Mutating a minibinder against an SMI1/KNR4 family protein

The target was an SMI1/KNR4 family protein from Planctomycetaceae, possibly a single domain of it.

Target sequence: MRSELICDINHHLDSMLEGALKVGDCPGKFNDVIEQWEIPMSLKRLLQWKWFNVPLDAGLSIYSVEQIVESEDEPRFRAQQMMQIGSCINGDMVCIDYSQEECPVYFTSHDTLWEEENASARDCSVLIFDSLAELMLRIAESKYIPTDYYSGAEYRETKDEMDGGKP

Starting binder sequence: MFEYLLRRFIKNLLKAKSDYQFRHTAQAANRFLSLYRDESPKIEEIYYRVERAIKSVPKDDDSYIAASFEIAGLLEEAVQ

Co-folded model of the target and the binder:
Amino acid sequence: MRSELICDINHHLDSMLEGALKVGDCPGKFNDVIEQWEIPMSLKRLLQWKWFNVPLDAGLSIYSVEQIVESEDEPRFRAQQMMQIGSCINGDMVCIDYSQEECPVYFTSHDTLWEEENASARDCSVLIFDSLAELMLRIAESKYIPTDYYSGAEYRETKDEMDGGKP
Amino acid sequence: MFEYLLRRFIKNLLKAKSDYQFRHTAQAANRFLSLYRDESPKIEEIYYRVERAIKSVPKDDDSYIAASFEIAGLLEEAVQ
């Protein structure tokens, strides 16, 4: 995970909003909860020291640390080393796969996840971005971001067919 | 799009089977309402009522059930 790049992006976004996102140290109660999590150290420190304390609205919602901590009750994410870090406008989930260094970004269909109690989180998810840094950079550059699971799947299929960065 | 998404949120609130499903759906619905606050004093009022309703629900195994019906009703007001 390119944590220094993500940190620079997060501070830039906060600066554009005159500090309204409160990027920095999370409150101590969330710091203690995150410290107990079995996640990569770089991700843990990113959340504890360099993340949003107020949610970021970029078409989709990027969760504050508080939202990440308080909304993490779906065990199927942690069972697959995934973390919900946001939501799409229709309620689909924005997740990262922290089993990989780059923390690739998936959109998860909330309808499917809830209707299929035995499905794994990955079965309900589609890969959208190859890294968390890619998502954050696209937000910072005001580039297109899909709005739900289905538009995300279409975006990914089109991107893969075009190869070479065409939209 | 406005009415379509609100009606999907209403449906999902009424189908919620856990506090997690309730909170995820209610918060997503209210974030969606917040996009329209500047366009309608009615939507802004409903936004604050939903926010307050969410905050008043304790995290337990059954309190969300009544709250789901209450917030679904608030979203119905937003559709009209």

All structures and binding effects described here were computed, not measured.

Round 1 mutated the binder's asparagine 12 to tryptophan and leucine 35 to methionine. Against the target, this variant was predicted to perform far better than the starting design. On helix 1, Asn12 had hydrogen-bonded to target His110 and Asp111. Trp12 kept the Asp111 bond and spread its ring over target His110, Asp111, Trp114 and Glu115. On helix 2, Met35 lay against target Ile89, as leucine had. Binder Lys11 also gained a salt bridge to target Glu115, and binder His24 a hydrogen bond to target Tyr63. Tryptophan's broader contact was a plausible contributor, but neither mutation was tested alone. Both entered the working design.

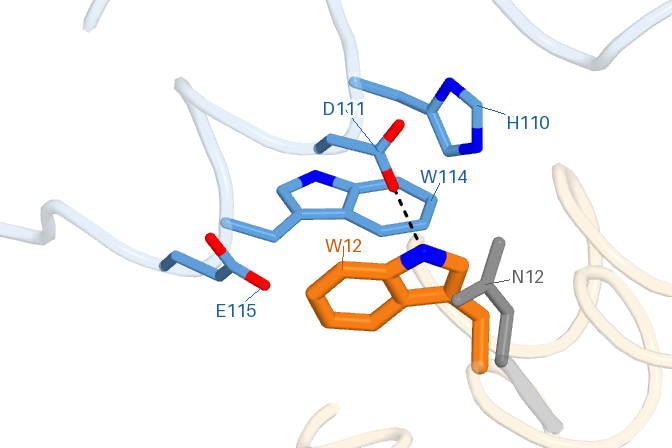
Asparagine 12 to tryptophan, with the old side chain gray, the new one orange, and target His110, Asp111, Trp114 and Glu115 blue. These views use one predicted model apiece and draw its polar contacts as dashes; the text goes by what most predictions agree on, which may be fewer bonds.

Round 2 mutated phenylalanine 9 to leucine. When introduced into the working design, this severely impaired predicted binding. Phe9, on helix 1, had rested against target Asn90, whereas the variant could not be placed reliably on the target. The smaller leucine may have been a poor substitute for a flat ring. Phe9 stayed.

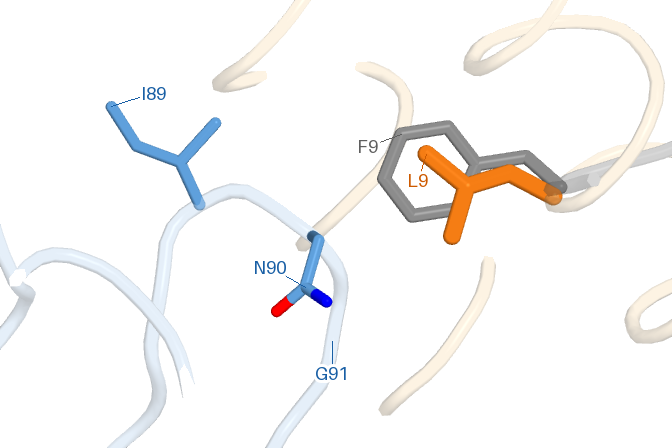
Phenylalanine 9 to leucine, with target Ile89, Asn90 and Gly91.

Round 3 mutated phenylalanine 9 to histidine and aspartate 19 to tyrosine. With both made, recognition of the target was expected to continue about unaltered. His9 still met target Asn90 and added a hydrogen bond to the backbone of target Ile89. On helix 2, Tyr19 grazed target Asp73, where aspartate had made no lasting contact. Binder Leu5 lost target Asn90, and the Lys11 and His24 bonds from round 1 disappeared, perhaps offsetting the gains. Neither mutation was kept.

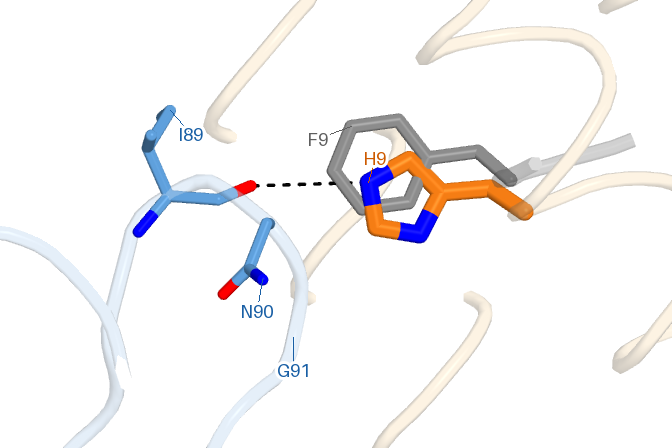
Phenylalanine 9 to histidine, with target Ile89, Asn90 and Gly91.

Round 4 mutated phenylalanine 9 to tyrosine, glutamine 21 to arginine and arginine 31 to methionine. As a result, computed affinity fell sharply, and no dependable bound arrangement emerged. Besides Phe9, the mutations replaced two interface residues on helix 2. Gln21 had leaned on target Trp114, while Arg31 had formed a salt bridge with target Asp57 and hydrogen bonds to the target backbone at Gly59 and Leu60. Methionine could not reproduce those bonds, though any of the three mutations might have been responsible. All were dropped.

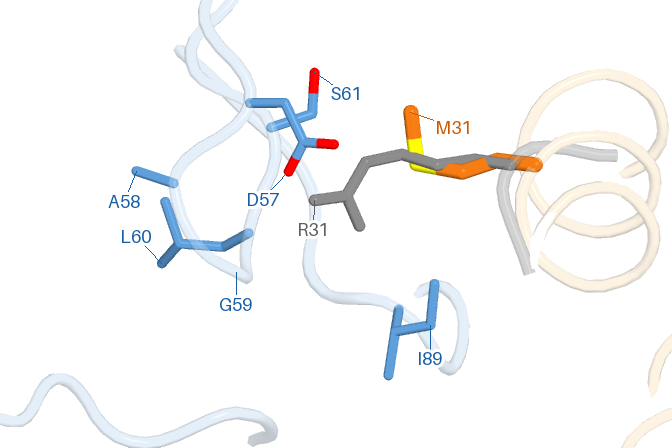
Arginine 31 to methionine, with target Asp57, Gly59, Leu60 and Ser61.

Round 5 mutated leucine 5 to methionine, phenylalanine 9 to isoleucine and arginine 31 to methionine. The modelled outcome was a greatly destabilized complex. Both helix 1 residues touching target Asn90 had changed, and the charge facing target Asp57 was gone. The variant's placement was too uncertain to show new contacts, and the individual effects could not be separated. The working design stood.

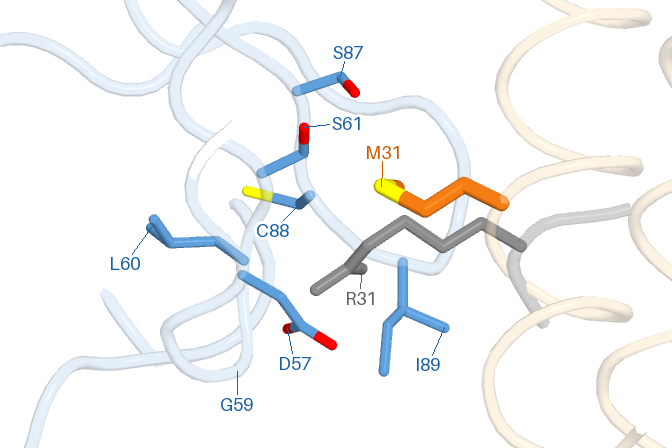
Arginine 31 to methionine, with target Asp57, Gly59, Ser61 and Cys88.

Round 6 mutated tryptophan 12 to lysine and phenylalanine 32 to leucine. The binding prediction for the pair was a loss. Lys12 touched target His110 and formed a salt bridge with target Asp111, but gave up the ring's contacts with target Trp114 and Glu115. The binder's Lys11 and His24 bonds from round 1 also went. On helix 2, Leu32 preserved phenylalanine's contact with target Ile89, which binder Leu5 now reached too. The pair was set aside.

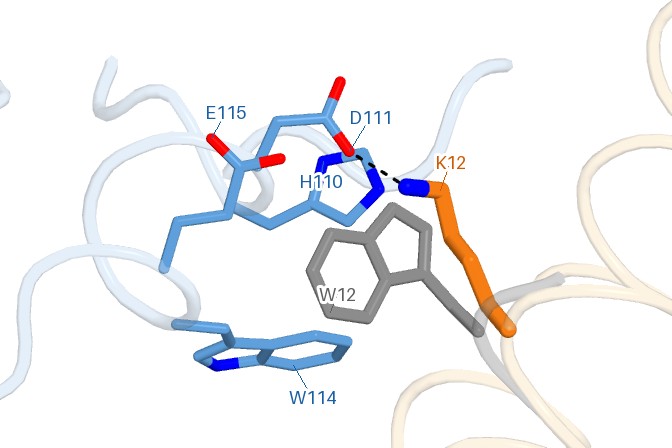
Tryptophan 12 to lysine, with target His110, Asp111, Trp114 and Glu115.

Round 7 mutated phenylalanine 32 to leucine alone. Against the target, the variant was predicted to perform on par with the working design. Either hydrophobic side chain could cover target Ile89, and losing the bond from binder His24 to target Tyr63 carried no evident cost. This pointed to Lys12 as the likely liability in round 6. Leu32 was not adopted in this round.

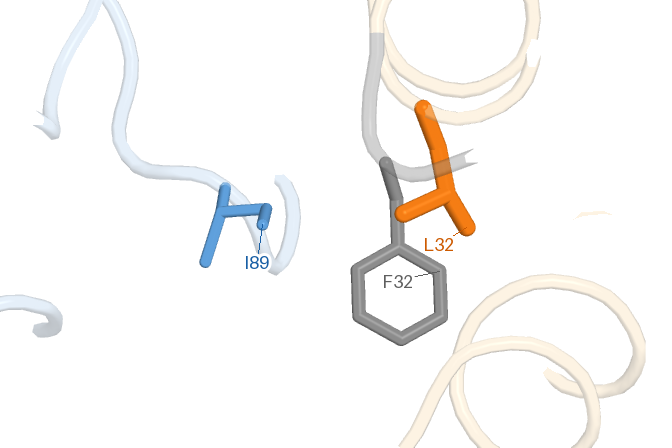
Phenylalanine 32 to leucine, with target Ile89.

Round 8 mutated phenylalanine 9 to histidine. Introduced by itself, the mutation greatly weakened modelled binding. No trustworthy complex was obtained to show whether the smaller, more polar ring still met target Asn90. Histidine had been tolerated alongside Tyr19 in round 3, a difference the contacts did not explain. Phe9 was retained.

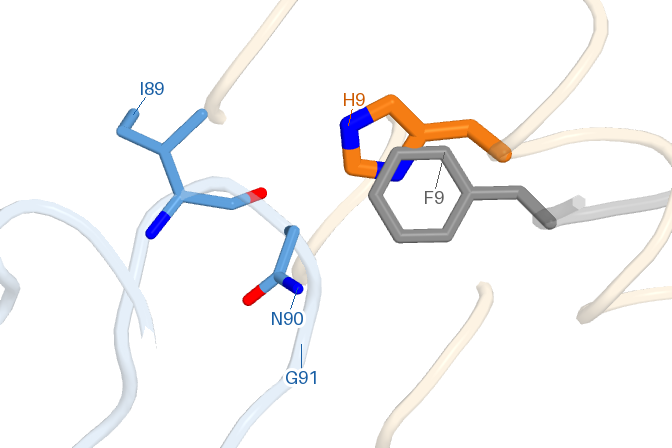
Phenylalanine 9 to histidine, beside target Ile89, Asn90 and Gly91.

Round 9 mutated aspartate 19 to tyrosine, tyrosine 20 to phenylalanine and phenylalanine 32 to leucine, all on helix 2. With these in place, recognition was expected to improve. Phe20 gave up tyrosine's hydrogen bond to target Gln84, kept target Ser71, Asp73, Glu74 and Trp114, and added target Met93. Tyr19 had no persistent partner, and Leu32 stayed on target Ile89. Binder Phe9 gained target Gly91, while the Lys11 and His24 bonds from round 1 were lost. A less polar ring may have suited the target's methionine, but its contribution was not isolated. All three mutations joined the working design.

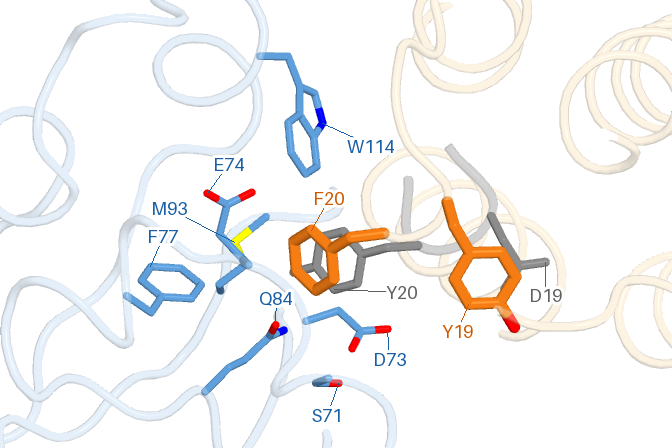
Tyrosine 20 to phenylalanine and aspartate 19 to tyrosine, with target Ser71, Asp73, Glu74, Gln84, Met93 and Trp114.

Round 10 mutated tryptophan 12 to lysine alone. As a result, predicted affinity decreased. Lys12 again touched target His110 and paired with target Asp111 while leaving target Trp114 and Glu115. The salt bridge apparently could not repay the loss of a broad ring that both covered surface and donated a hydrogen bond. Trp12 stayed.

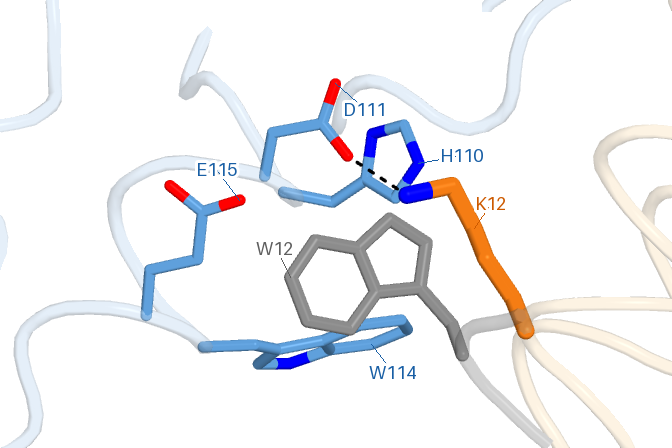
Tryptophan 12 to lysine, beside target His110, Asp111, Trp114 and Glu115.

Round 11 mutated alanine 28 to valine. The computed outcome was a more stable complex. Ala28, on helix 2, had only brushed target Gly91, whereas valine sat against it, and binder Phe9 no longer did. Because glycine leaves its backbone accessible, valine's two extra methyl groups probably filled a small gap there. Val28 was carried forward.

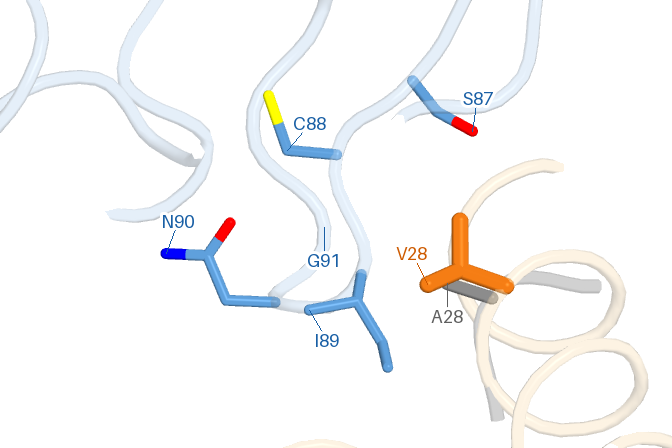
Alanine 28 to valine, with target Ser87 through Gly91.

Round 12 mutated methionine 35 to phenylalanine. The binding prediction was essentially no change. Both side chains lay against target Ile89, and the ring found no new partner, suggesting that methionine already supplied enough hydrophobic contact. Met35 remained.

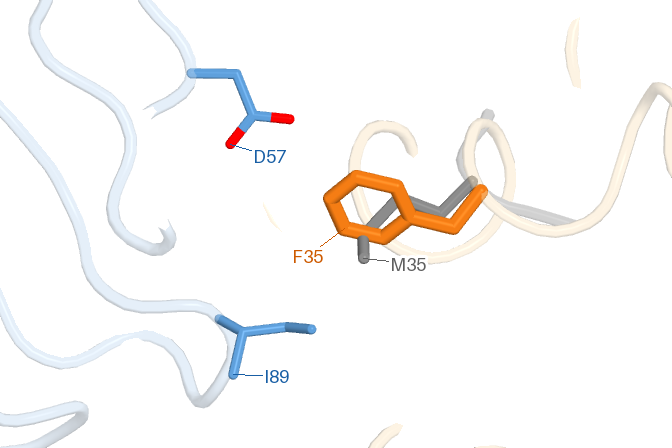
Methionine 35 to phenylalanine, with target Asp57 and Ile89.

Round 13 mutated phenylalanine 20 to leucine and histidine 24 to tryptophan. Against the target, the variant was predicted to perform far worse than the working design. Leu20 retained only target Asp73. On the same helix, Trp24 kept target Met93 and Trp114 and pressed against target Tyr63, Gln84 and Ser87, but lost histidine's hydrogen bonds to Gln84 and the target's Gly91 backbone. Binder Lys17 and Arg23 lost their salt bridges to target Glu117 and Glu70, respectively, and binder Lys59 no longer rested on target Asp73. The redistributed bulk may have shifted the binder, though neither mutation could be blamed alone. Both were discarded.

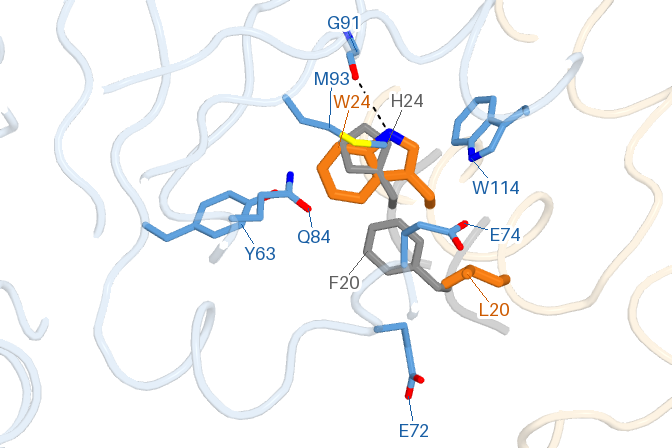
Histidine 24 to tryptophan and phenylalanine 20 to leucine, with target Tyr63, Glu74, Gln84, Gly91, Met93 and Trp114.

Round 14 mutated arginine 31 to glycine. When introduced, this impaired predicted binding. Arg31 had paired with target Asp57, hydrogen-bonded to the target's Gly59 backbone and touched target Ser61. Glycine held none of these contacts and may also have loosened helix 2. Binder Trp12 gained target His110, while binder Phe20 lost target Ser71. Arg31 was kept.

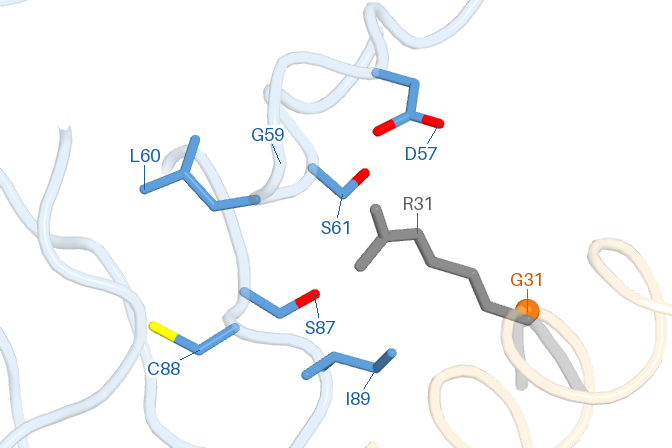
Arginine 31 to glycine, with target Asp57, Gly59, Leu60 and Ser61.

Round 15 mutated lysine 17 to arginine and arginine 31 to valine. With both made, recognition was expected to deteriorate greatly. Arg17, in a binder loop, preserved the salt bridge to target Glu117 and added a hydrogen bond to the backbone of target Trp114. Val31 made no sustained contact. Losing Arg31 probably contributed, as in round 14, but the contacts did not explain the larger drop. Neither mutation was kept.

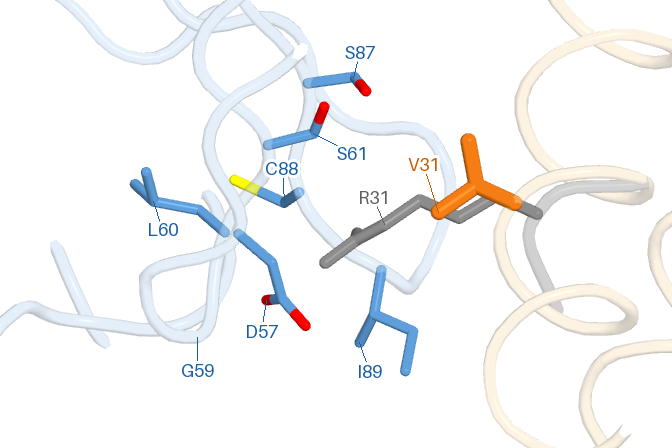
Arginine 31 to valine, with target Asp57, Gly59, Leu60 and Ser61.

The best design overall came from round 11 and carried Trp12, Tyr19, Phe20, Val28, Leu32 and Met35. It was predicted to bind far better than the starting design, with a confidently modelled interface.

Final binder sequence: MFEYLLRRFIKWLLKAKSYFQFRHTAQVANRLLSMYRDESPKIEEIYYRVERAIKSVPKDDDSYIAASFEIAGLLEEAVQ

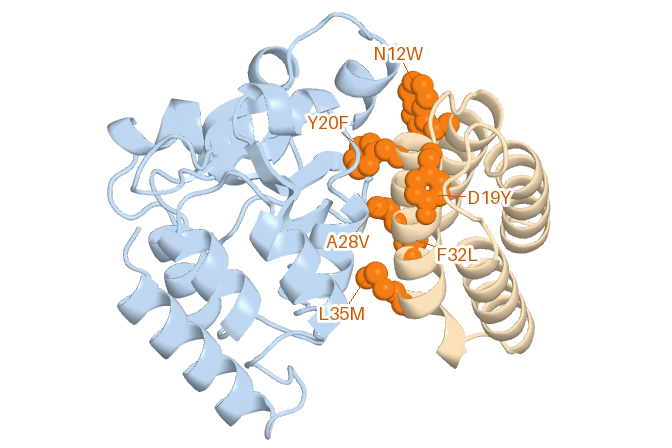
The whole final complex, with the target pale blue, the binder pale orange and side chains that differ from the start as orange spheres.

For this target, the predictions favored tryptophan at binder position 12, covering target Asp111, Trp114 and Glu115, and phenylalanine at position 9 against target Asn90. On helix 2, they favored Phe20 together with a compact, hydrogen-bonding His24 around target Met93 and Trp114, a small hydrophobic Val28 over target Gly91, and a long, positive Arg31 reaching target Asp57. Binder positions 32 and 35 accepted either aliphatic or aromatic hydrophobic side chains against target Ile89. Binder Arg8, Lys17, Arg23 and Lys59 met acidic target residues, although their individual value was untested. The predictions argued against replacing Phe9 or Arg31, trading Trp12 for lysine, or combining Leu20 with Trp24.